Student: The target is a RiboL-PSP-HEPN domain-containing protein from Alphaproteobacteria: MSDFVDYARTLMDAAKGFAEKAEIEKRTDQKQAFLRAALLHGVSFLEAHINEISDHFKNRSILSVHEKGVLLEREVRLEKGSFRLSATPKFSRMTDRIELLLKKFSDDVAASKGTWFSKLQAAIDARNRLVHPKEVHSLSHIEVIGALQAIIDCVDALFRAVFKKPLPYKGKYMGGGLDL

The starting design is a 66-residue minibinder: GKNSIPPEQKAALQVVLLFEAPRLPEEPAAEARSLLARLRAGPNEIEVSREVFAWFRGLADYFRRR

Predicted structure:
């Protein structure tokens, strides 16, 4: 548990560090490598926190077995007339997991999503395109900074919805906003 | 080639693996070093790329199991 929290905290610091390296890098291929590394670390920070938040509810009755399946990314099976979580992975879209958490726990879903949600979707889509090895994508520094800020805003919104408190360390990581 | 990935993507994966390996516990660090060696060796960069993404996504789960 403490090892995970320590590792998760460093993911956004790494993302910022790579974005800073990209800003000063003059060689096009190296600049793109740093921008891609920044985005990968930023999305990893997002996914790590979604996973941690979701794990809090694995044994809580407030969620149905199907909702737990989406959040914990496990297949739901019908066994002897009852629906149960299995050990078999069934991956979900991160935005589906995010929206489920906001729908369940936020007092005002529209207000919680603010203006960051569309940028967050773009950030996740950009990371997903990096997985497709034949597609060529040029990332700009401005795009990556916007993606990292949307990720921070998303995790903060999830903490406020679920725990009724802001993301701890928001000011420590991000200085009240992404200031690279 | 058919099995190659764009140079900027290959460089990005190498940067990630080199950055993460020295700061991880031995099990995932050894996996990172193996992936880096395979990526550098050259055959089937697409397969290795997919394994790097899977490895990187799995790090949070590795720490949660502790």
């Amino acid at each position: 548990m403490s090892d995970f929290v320590d590792y998760a905290r460093t993911l956004m610091d790494a993302a910022k560090g790579f974005a800073e390296k990209a800003e000063i890098e003059k060689r096009t291929d190296q600049k793109q490598a740093f921008l891609r590394a920044a985005l990968l670390h930023g999305v990893s920070f997002l996914e790590a926190h979604i996973n941690e938040i979701s794990d809090h509810f694995k044994n809580r009755s407030i969620l149905s077995v199907h909702e737990k399946g989406v959040l914990l990314e496990r297949e739901v099976r019908l066994e002897k007339g009852s629906f149960r979580l299995s050990a078999t992975p069934k991956f979900s879209r991160m935005t589906d997991r995010i929206e489920l958490l906001l729908k369940k726990f936020s007092d005002d879903v529209a207000a919680s999503k603010g203006t960051w949600f569309s940028k967050l979707q773009a950030a996740i889509d950009a990371r997903n395109r990096l997985v497709h090895p034949k597609e060529v994508h040029s990332l700009s520094h401005i795009e990556v900074i916007g993606a990292l800020q949307a990720i921070i805003d998303c995790v903060d919104a999830l903490f406020r919805a679920v725990f009724k408190k802001p993301l701890p360390y928001k000011g420590k990581y991000m200085g009240g906003g992404l200031d690279l | 080639g058919k099995n190659s990935i764009p140079p900027e993507q290959k460089a990005a994966l190498q940067v990630v693996l080199l950055f993460e390996a020295p700061r991880l516990p031995e099990e995932p660090a050894a996996e990172a070093r193996s992936l880096l060696a395979r990526l550098r060796a050259g055959p089937n960069e697409i397969e290795v790329s997919r394994e790097v993404f899977a490895w990187f996504r799995g790090l949070a789960d590795y720490f949660r199991r502790r």

How does it sit?

Tutor: All structures and binding changes here come from computational prediction, not measurement. The binder docks mainly through helices 1 and 3. On helix 1, Glu8 and Gln9 engage target Arg36, Val15 and Phe19 lean on target Phe18, and Glu20 hydrogen-bonds to target Tyr7 and His41. On helix 3, Phe53 and Phe56 meet target Leu40, while Phe63 covers target Phe4 and Tyr7.

Student: In the first round, is binding gained or reduced with binder Pro6 to Ala and Glu20 to Lys?

Tutor: Greatly reduced, the prediction says. Pro6 originally rests on target Pro133, and Glu20 bonds to target Tyr7 and His41. Reversing the charge may spoil those bonds, but the variant cannot be placed reliably, so the cause is uncertain.

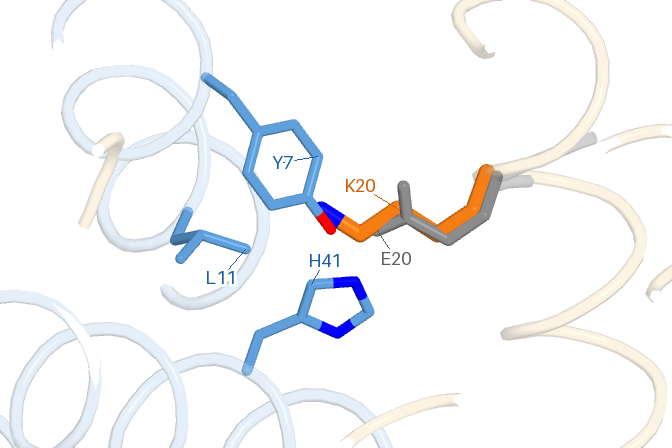
Glu20 to Lys, overlaid on the earlier pose, with the old side chain gray, the new one orange, and target Tyr7, Leu11 and His41 blue. Only one of the repeated predictions is pictured each time, with dashes for its possible hydrogen bonds; only those that persist from model to model count as bonds in the text.

Student: Is binding impaired by Lys2 to Gln and Glu20 to Ser?

Tutor: No, it's predicted to be roughly preserved, and the start remains the running best. Position 2 loses its backbone hydrogen bond to target Lys134, while Ser20 bonds to target His41 but not Tyr7. The binder shifts and packs more elsewhere along helix 1, perhaps offsetting these losses.

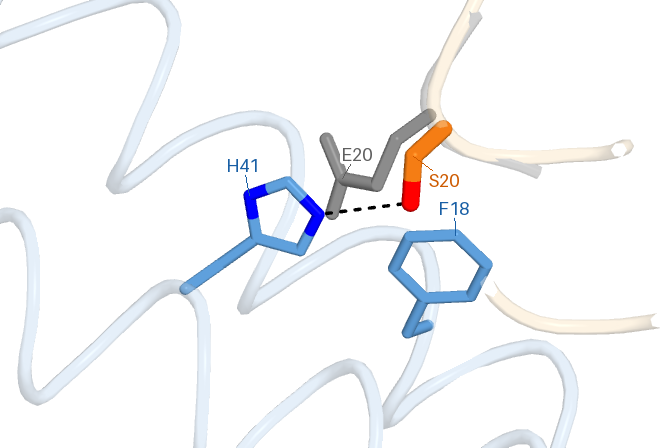
Glu20 to Ser near target Phe18 and His41, with the old binder overlaid on the new pose.

Student: Do Phe53 to Met and Phe56 to Lys do anything to binding at all?

Tutor: Yes, they sharply weaken it in the model. Met53 keeps target Leu40 and Val131 but loses Leu130. Phe56 fits against target Leu40, His41 and Ser44, whereas lysine only grazes the area. A charge probably suits this partly greasy patch poorly.

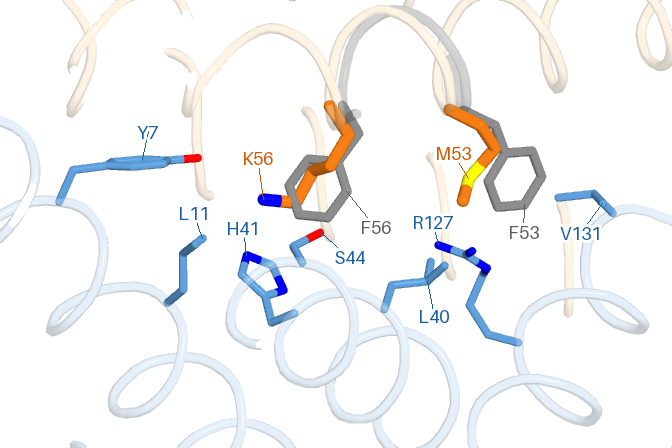
Phe56 to Lys and Phe53 to Met, with target Leu40, His41, Ser44 and Val131.

Student: Lys2 to Pro with Phe53 to Tyr: keep or toss, binding-wise?

Tutor: Toss; predicted binding is far worse, with no dependable pose. Phe53 sits among target Leu40, Leu130 and Val131, where a hydroxyl might lack a partner. Proline could also disturb the loop's backbone bond to target Lys134.

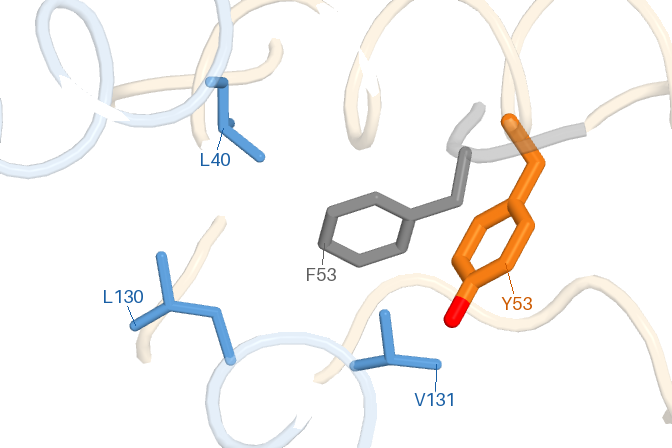
Phe53 to Tyr, overlaid on the earlier pose beside target Leu40, Leu130 and Val131.

Student: Do Ile46 to Tyr and Ala60 to Asn give the target a stronger partner than the running best?

Tutor: Yes, a stronger predicted partner, so both carry forward. Asn60 retains alanine's contact with target Ala48, and its amide adds a hydrogen bond to the backbone of target Ser44. Tyr46 loses isoleucine's hold on target Pro133, while binder Arg64 gains a salt bridge to target Asp55. The new polar links plausibly help, though neither substitution is tested alone.

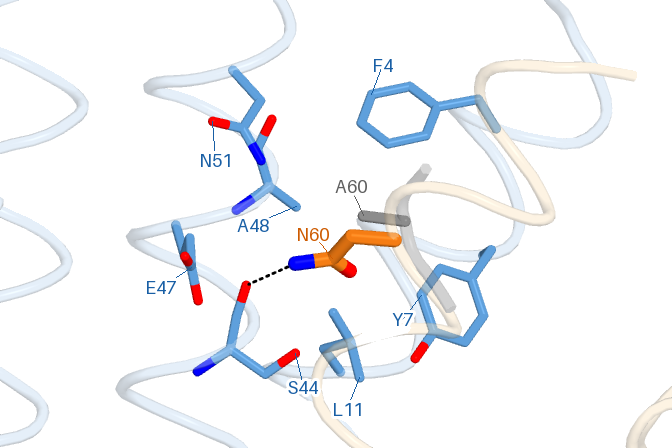
Ala60 to Asn, with target Ser44, Ala48 and Asn51.

Student: On that design, is binding gained or reduced with Leu24 to Tyr and Phe56 to Lys?

Tutor: Computed binding is greatly reduced. Tyr24 meets target Tyr7 more fully than leucine, but Lys56 again gives up the ring's packing. The binder shifts, and its Arg57 loses the salt bridge to target Glu47. Both rounds containing Lys56 fare badly, which casts suspicion on it.

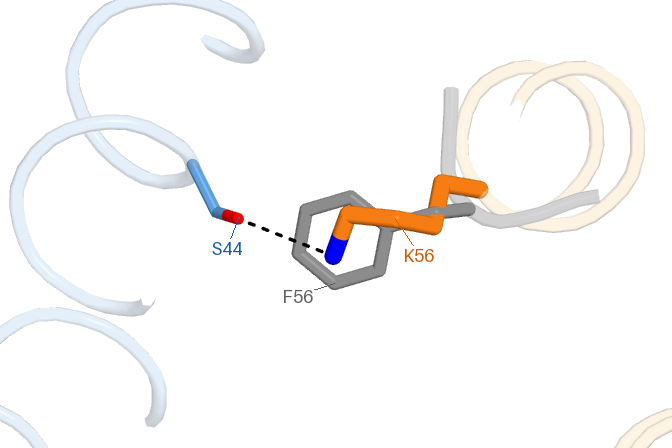
Phe56 to Lys near target Ser44, with the old binder overlaid on the new pose.

Student: Is binding impaired by Phe19 to Leu and Glu20 to Asp?

Tutor: Yes, severely, according to the prediction. Leu19 still touches target Phe18 but no longer Ala14, while Asp20 keeps the bond to target His41. Binder Arg23 also loses its bond to target Thr10. The smaller side chains may span this surface less well.

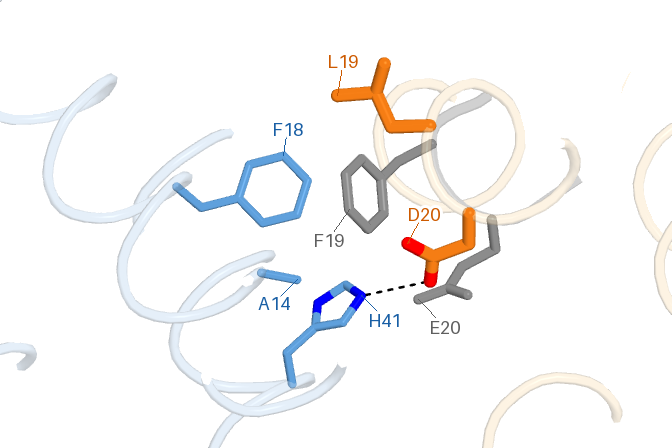
Phe19 to Leu and Glu20 to Asp, with target Ala14, Phe18 and His41.

Student: Do Phe19 to Met and Phe63 to Leu affect binding at all?

Tutor: Yes, they weaken modelled binding greatly. Met19 keeps target Ala14 but loses Phe18, and Leu63 keeps target Tyr7 but loses Asp3 and Phe4. Both remain hydrophobic, suggesting that a ring's breadth matters at one or both positions.

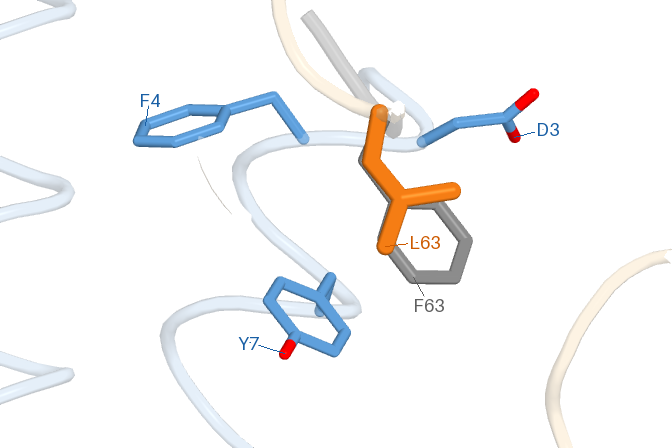
Phe63 to Leu, with target Asp3, Phe4 and Tyr7.

Student: Val15 to Ala with Phe56 to Tyr: keep or toss?

Tutor: Toss; expected binding falls steeply, and the placement is unreliable. Alanine may forfeit valine's packing against target Phe18 and Phe34, and tyrosine's hydroxyl may crowd the site by target His41 and Ser44.

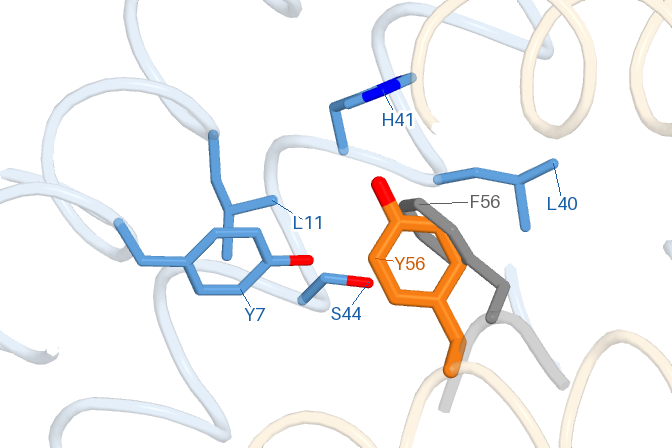
Phe56 to Tyr, with target Leu40, His41 and Ser44.

Student: Would Phe63 to Ile and Arg64 to Gln make a stronger partner?

Tutor: No, about an equivalent one in the model, so neither is adopted. Ile63 retains target Phe4 and Tyr7, suggesting that a ring is not essential there. Gln64 loses the salt bridge to target Asp55, while binder Asn60 gains a bond to target Ser44, possibly compensating.

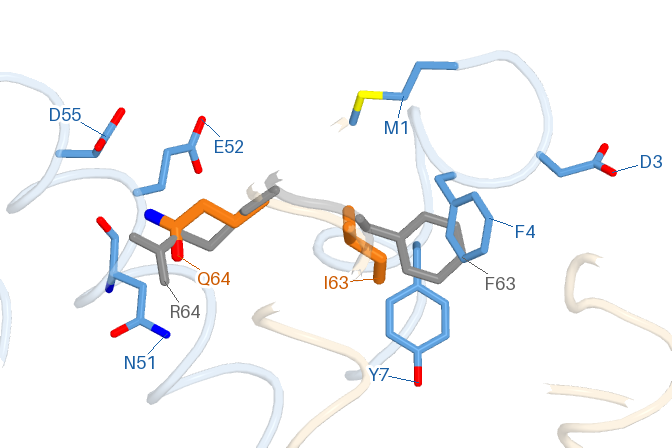
Arg64 to Gln and Phe63 to Ile, with target Phe4, Tyr7, Asn51 and Asp55.

Student: Is binding gained or reduced with Gln9 to Tyr and Phe56 to Ile?

Tutor: Neither; predicted binding is about unchanged, and the running best stands. Tyr9 trades hydrogen bonds to target Arg36 and Leu130 for broad packing and bonds to the backbone of target Glu135 and His137. Ile56 only brushes the target, so a gain at one position may balance a loss at the other.

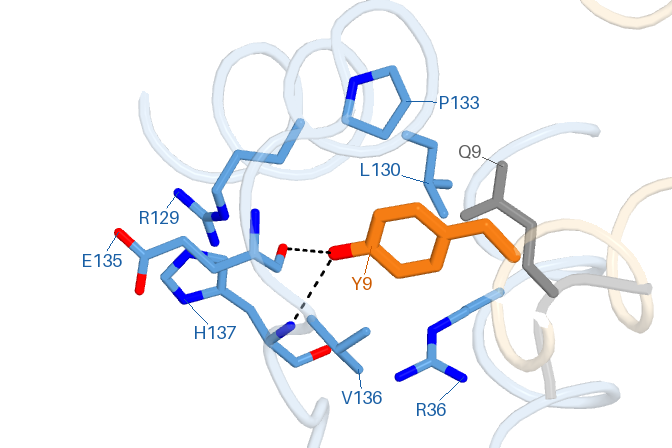
Gln9 to Tyr, with target Arg36, Leu130, Pro133, Glu135 and His137.

Student: Do Ala12 to Phe and Pro28 to Met do anything to binding?

Tutor: Not really; the pair is computed to be neutral and is not adopted. Phe12 extends alanine's contacts with target Ala33 and Arg36 to Ala37, Leu40 and Leu130. Position 28 makes no lasting contact either way, and binder Arg23 loses its bond to target Thr10. The contacts don't settle why extra packing brings no gain.

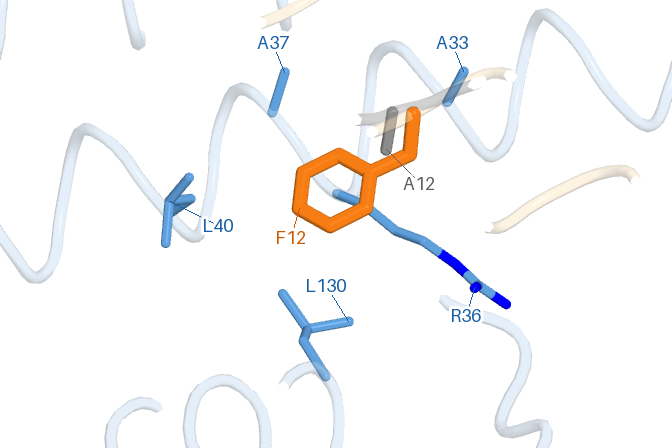
Ala12 to Phe, with target Ala33, Arg36, Ala37, Leu40 and Leu130.

Student: Gln9 to Tyr with Phe56 to Thr: keep or toss?

Tutor: Toss; predicted binding worsens greatly. Thr56 has no stable contact, and Tyr9 now lies against target Leu40, Leu130 and Val131 without hydrogen bonds. Only position 56 separates this from the neutral Tyr9 and Ile56 variant, so that site appears to need hydrophobic bulk.

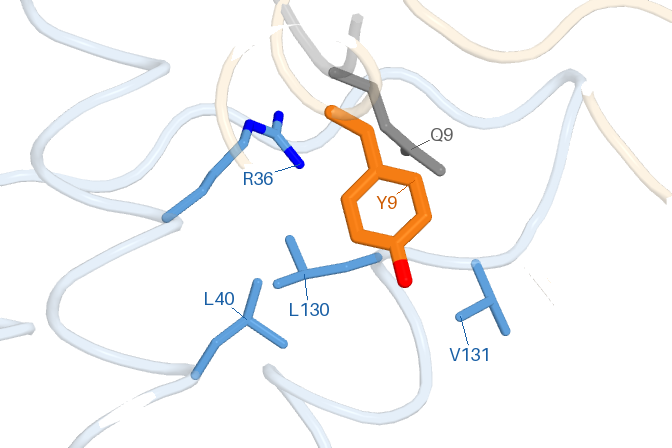
Gln9 to Tyr, with target Arg36, Leu40, Leu130 and Val131.

Student: Do Glu8 to Arg and Arg64 to Tyr give the target a stronger partner?

Tutor: No, a far weaker one by prediction, with no trustworthy pose. The original residues form salt bridges to target Arg36 and Asp55, respectively. Neither replacement can make the same pairing, and Arg8 may repel target Arg36.

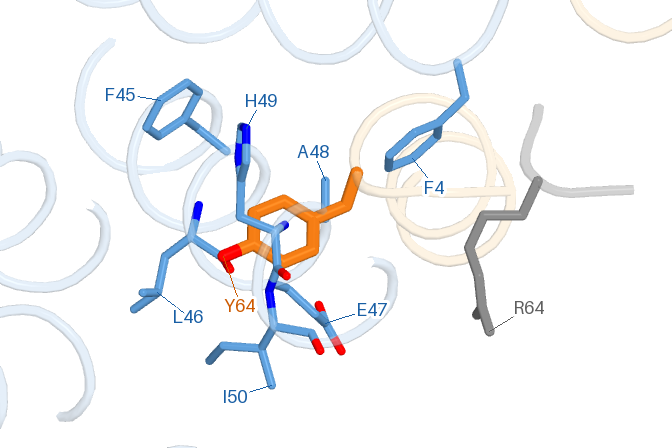
Arg64 to Tyr, overlaid on the earlier pose near target Phe4, Glu47 and Ala48.

Student: Is binding gained or reduced with Glu8 to Gln and Phe63 to Tyr?

Tutor: Reduced, in the model. Gln8 stays against target Gln32 but, being uncharged, loses the salt bridge to target Arg36. Tyr63 holds target Tyr7 while releasing Asp3 and Phe4. Either loss could be responsible.

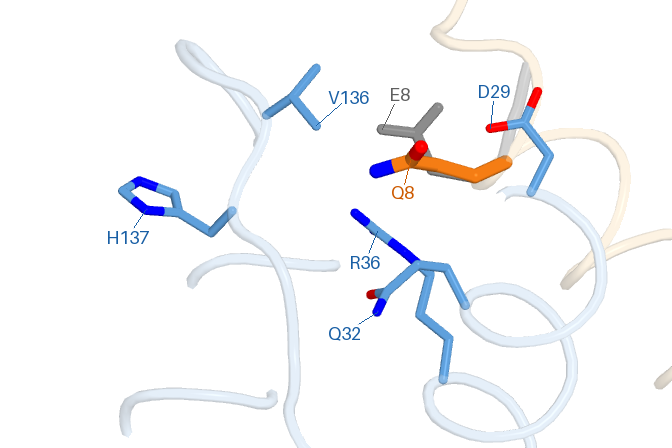
Glu8 to Gln, with target Asp29, Gln32 and Arg36.

Student: Is binding impaired by Phe19 to Val and Phe56 to Tyr?

Tutor: Yes, it's expected to be badly impaired, and no convincing pose emerges. Valine is probably too short to bridge target Ala14 and Phe18 as Phe19 does. Both Tyr56 variants fare poorly, but each also shrinks a helix 1 residue, so the hydroxyl's role stays uncertain.

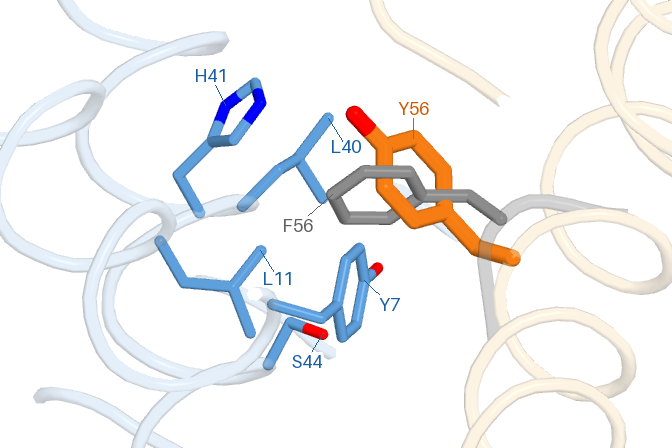
Phe56 to Tyr, overlaid on the earlier pose beside target Leu40, His41 and Ser44.

Student: Do Glu8 to Tyr and Arg64 to Asn change binding at all?

Tutor: Yes, they greatly weaken computed binding. Tyr8 lies against target Arg36 and Val136, Asn64 merely skims target Phe4 and Glu52, and the binder shifts. Both salt bridges vanish, along with binder Gln9's bond to target Arg36, and packing apparently cannot replace them.

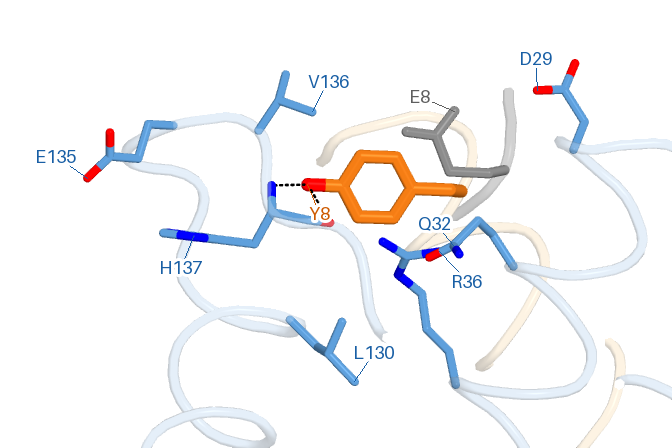
Glu8 to Tyr, with target Gln32, Arg36 and Val136.

Student: Ala12 to Phe with Glu20 to Trp: keep or toss?

Tutor: Keep; predicted binding improves, making this the running best. Trp20 preserves glutamate's hydrogen bonding to target His41 and spreads its large ring across target Met1, Tyr7, Thr10 and Leu11. Phe12 again reaches target Ala37, Leu40 and Leu130. Since Phe12 is neutral alongside Met28, tryptophan is the likelier contributor, though the two may cooperate.

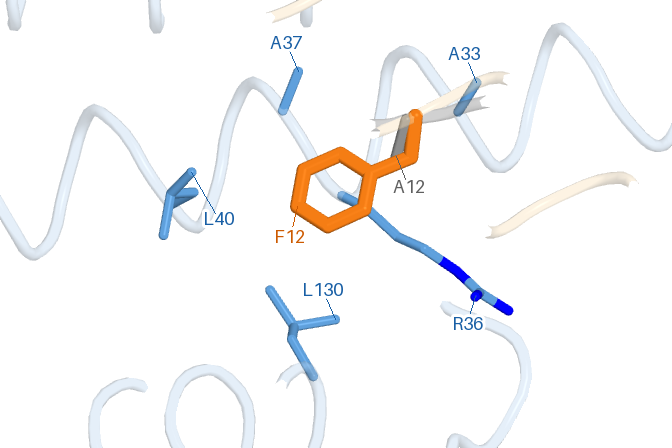
Ala12 to Phe, surrounded by target Ala33, Arg36, Ala37, Leu40 and Leu130.

Student: Which design comes out best overall?

Tutor: The one carrying Phe12, Trp20, Tyr46 and Asn60, which has a confidently modelled interface and is predicted to bind far better than the start: GKNSIPPEQKAFLQVVLLFWAPRLPEEPAAEARSLLARLRAGPNEYEVSREVFAWFRGLNDYFRRR

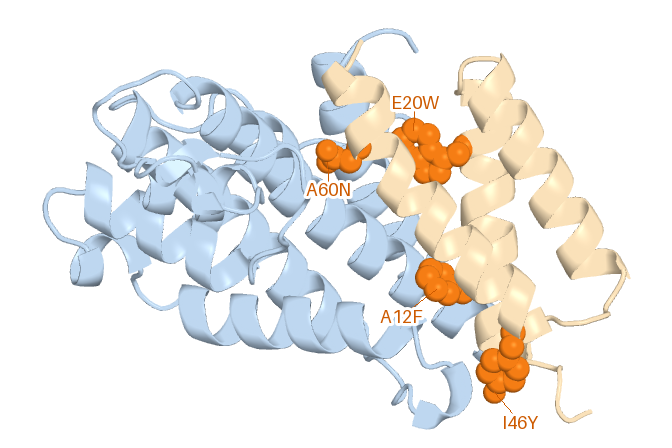
The final complex, with the target pale blue, the binder pale orange and the side chains that differ from the start as orange spheres.

Student: So what does this target want from a binder?

Tutor: The predictions favor broad hydrophobic packing supported by polar links. On binder helix 1, that means Phe19 against target Ala14 and Phe18, and Trp20 both packing and bonding to target His41, accompanied by Phe12. On helix 3, they favor phenylalanine at 53 and 56, a hydrophobe at 63 that reaches target Phe4 and Tyr7, and a hydrogen-bonding asparagine at 60. At the edges, binder Glu8, Arg57 and Arg64 pair with target Arg36, Glu47 and Asp55.

Because the substitutions come in pairs, most individual verdicts are inferences. Still, the predictions argue against lysine, threonine or tyrosine at binder position 56, smaller side chains at 19, and giving up the salt bridges at 8 and 64 together.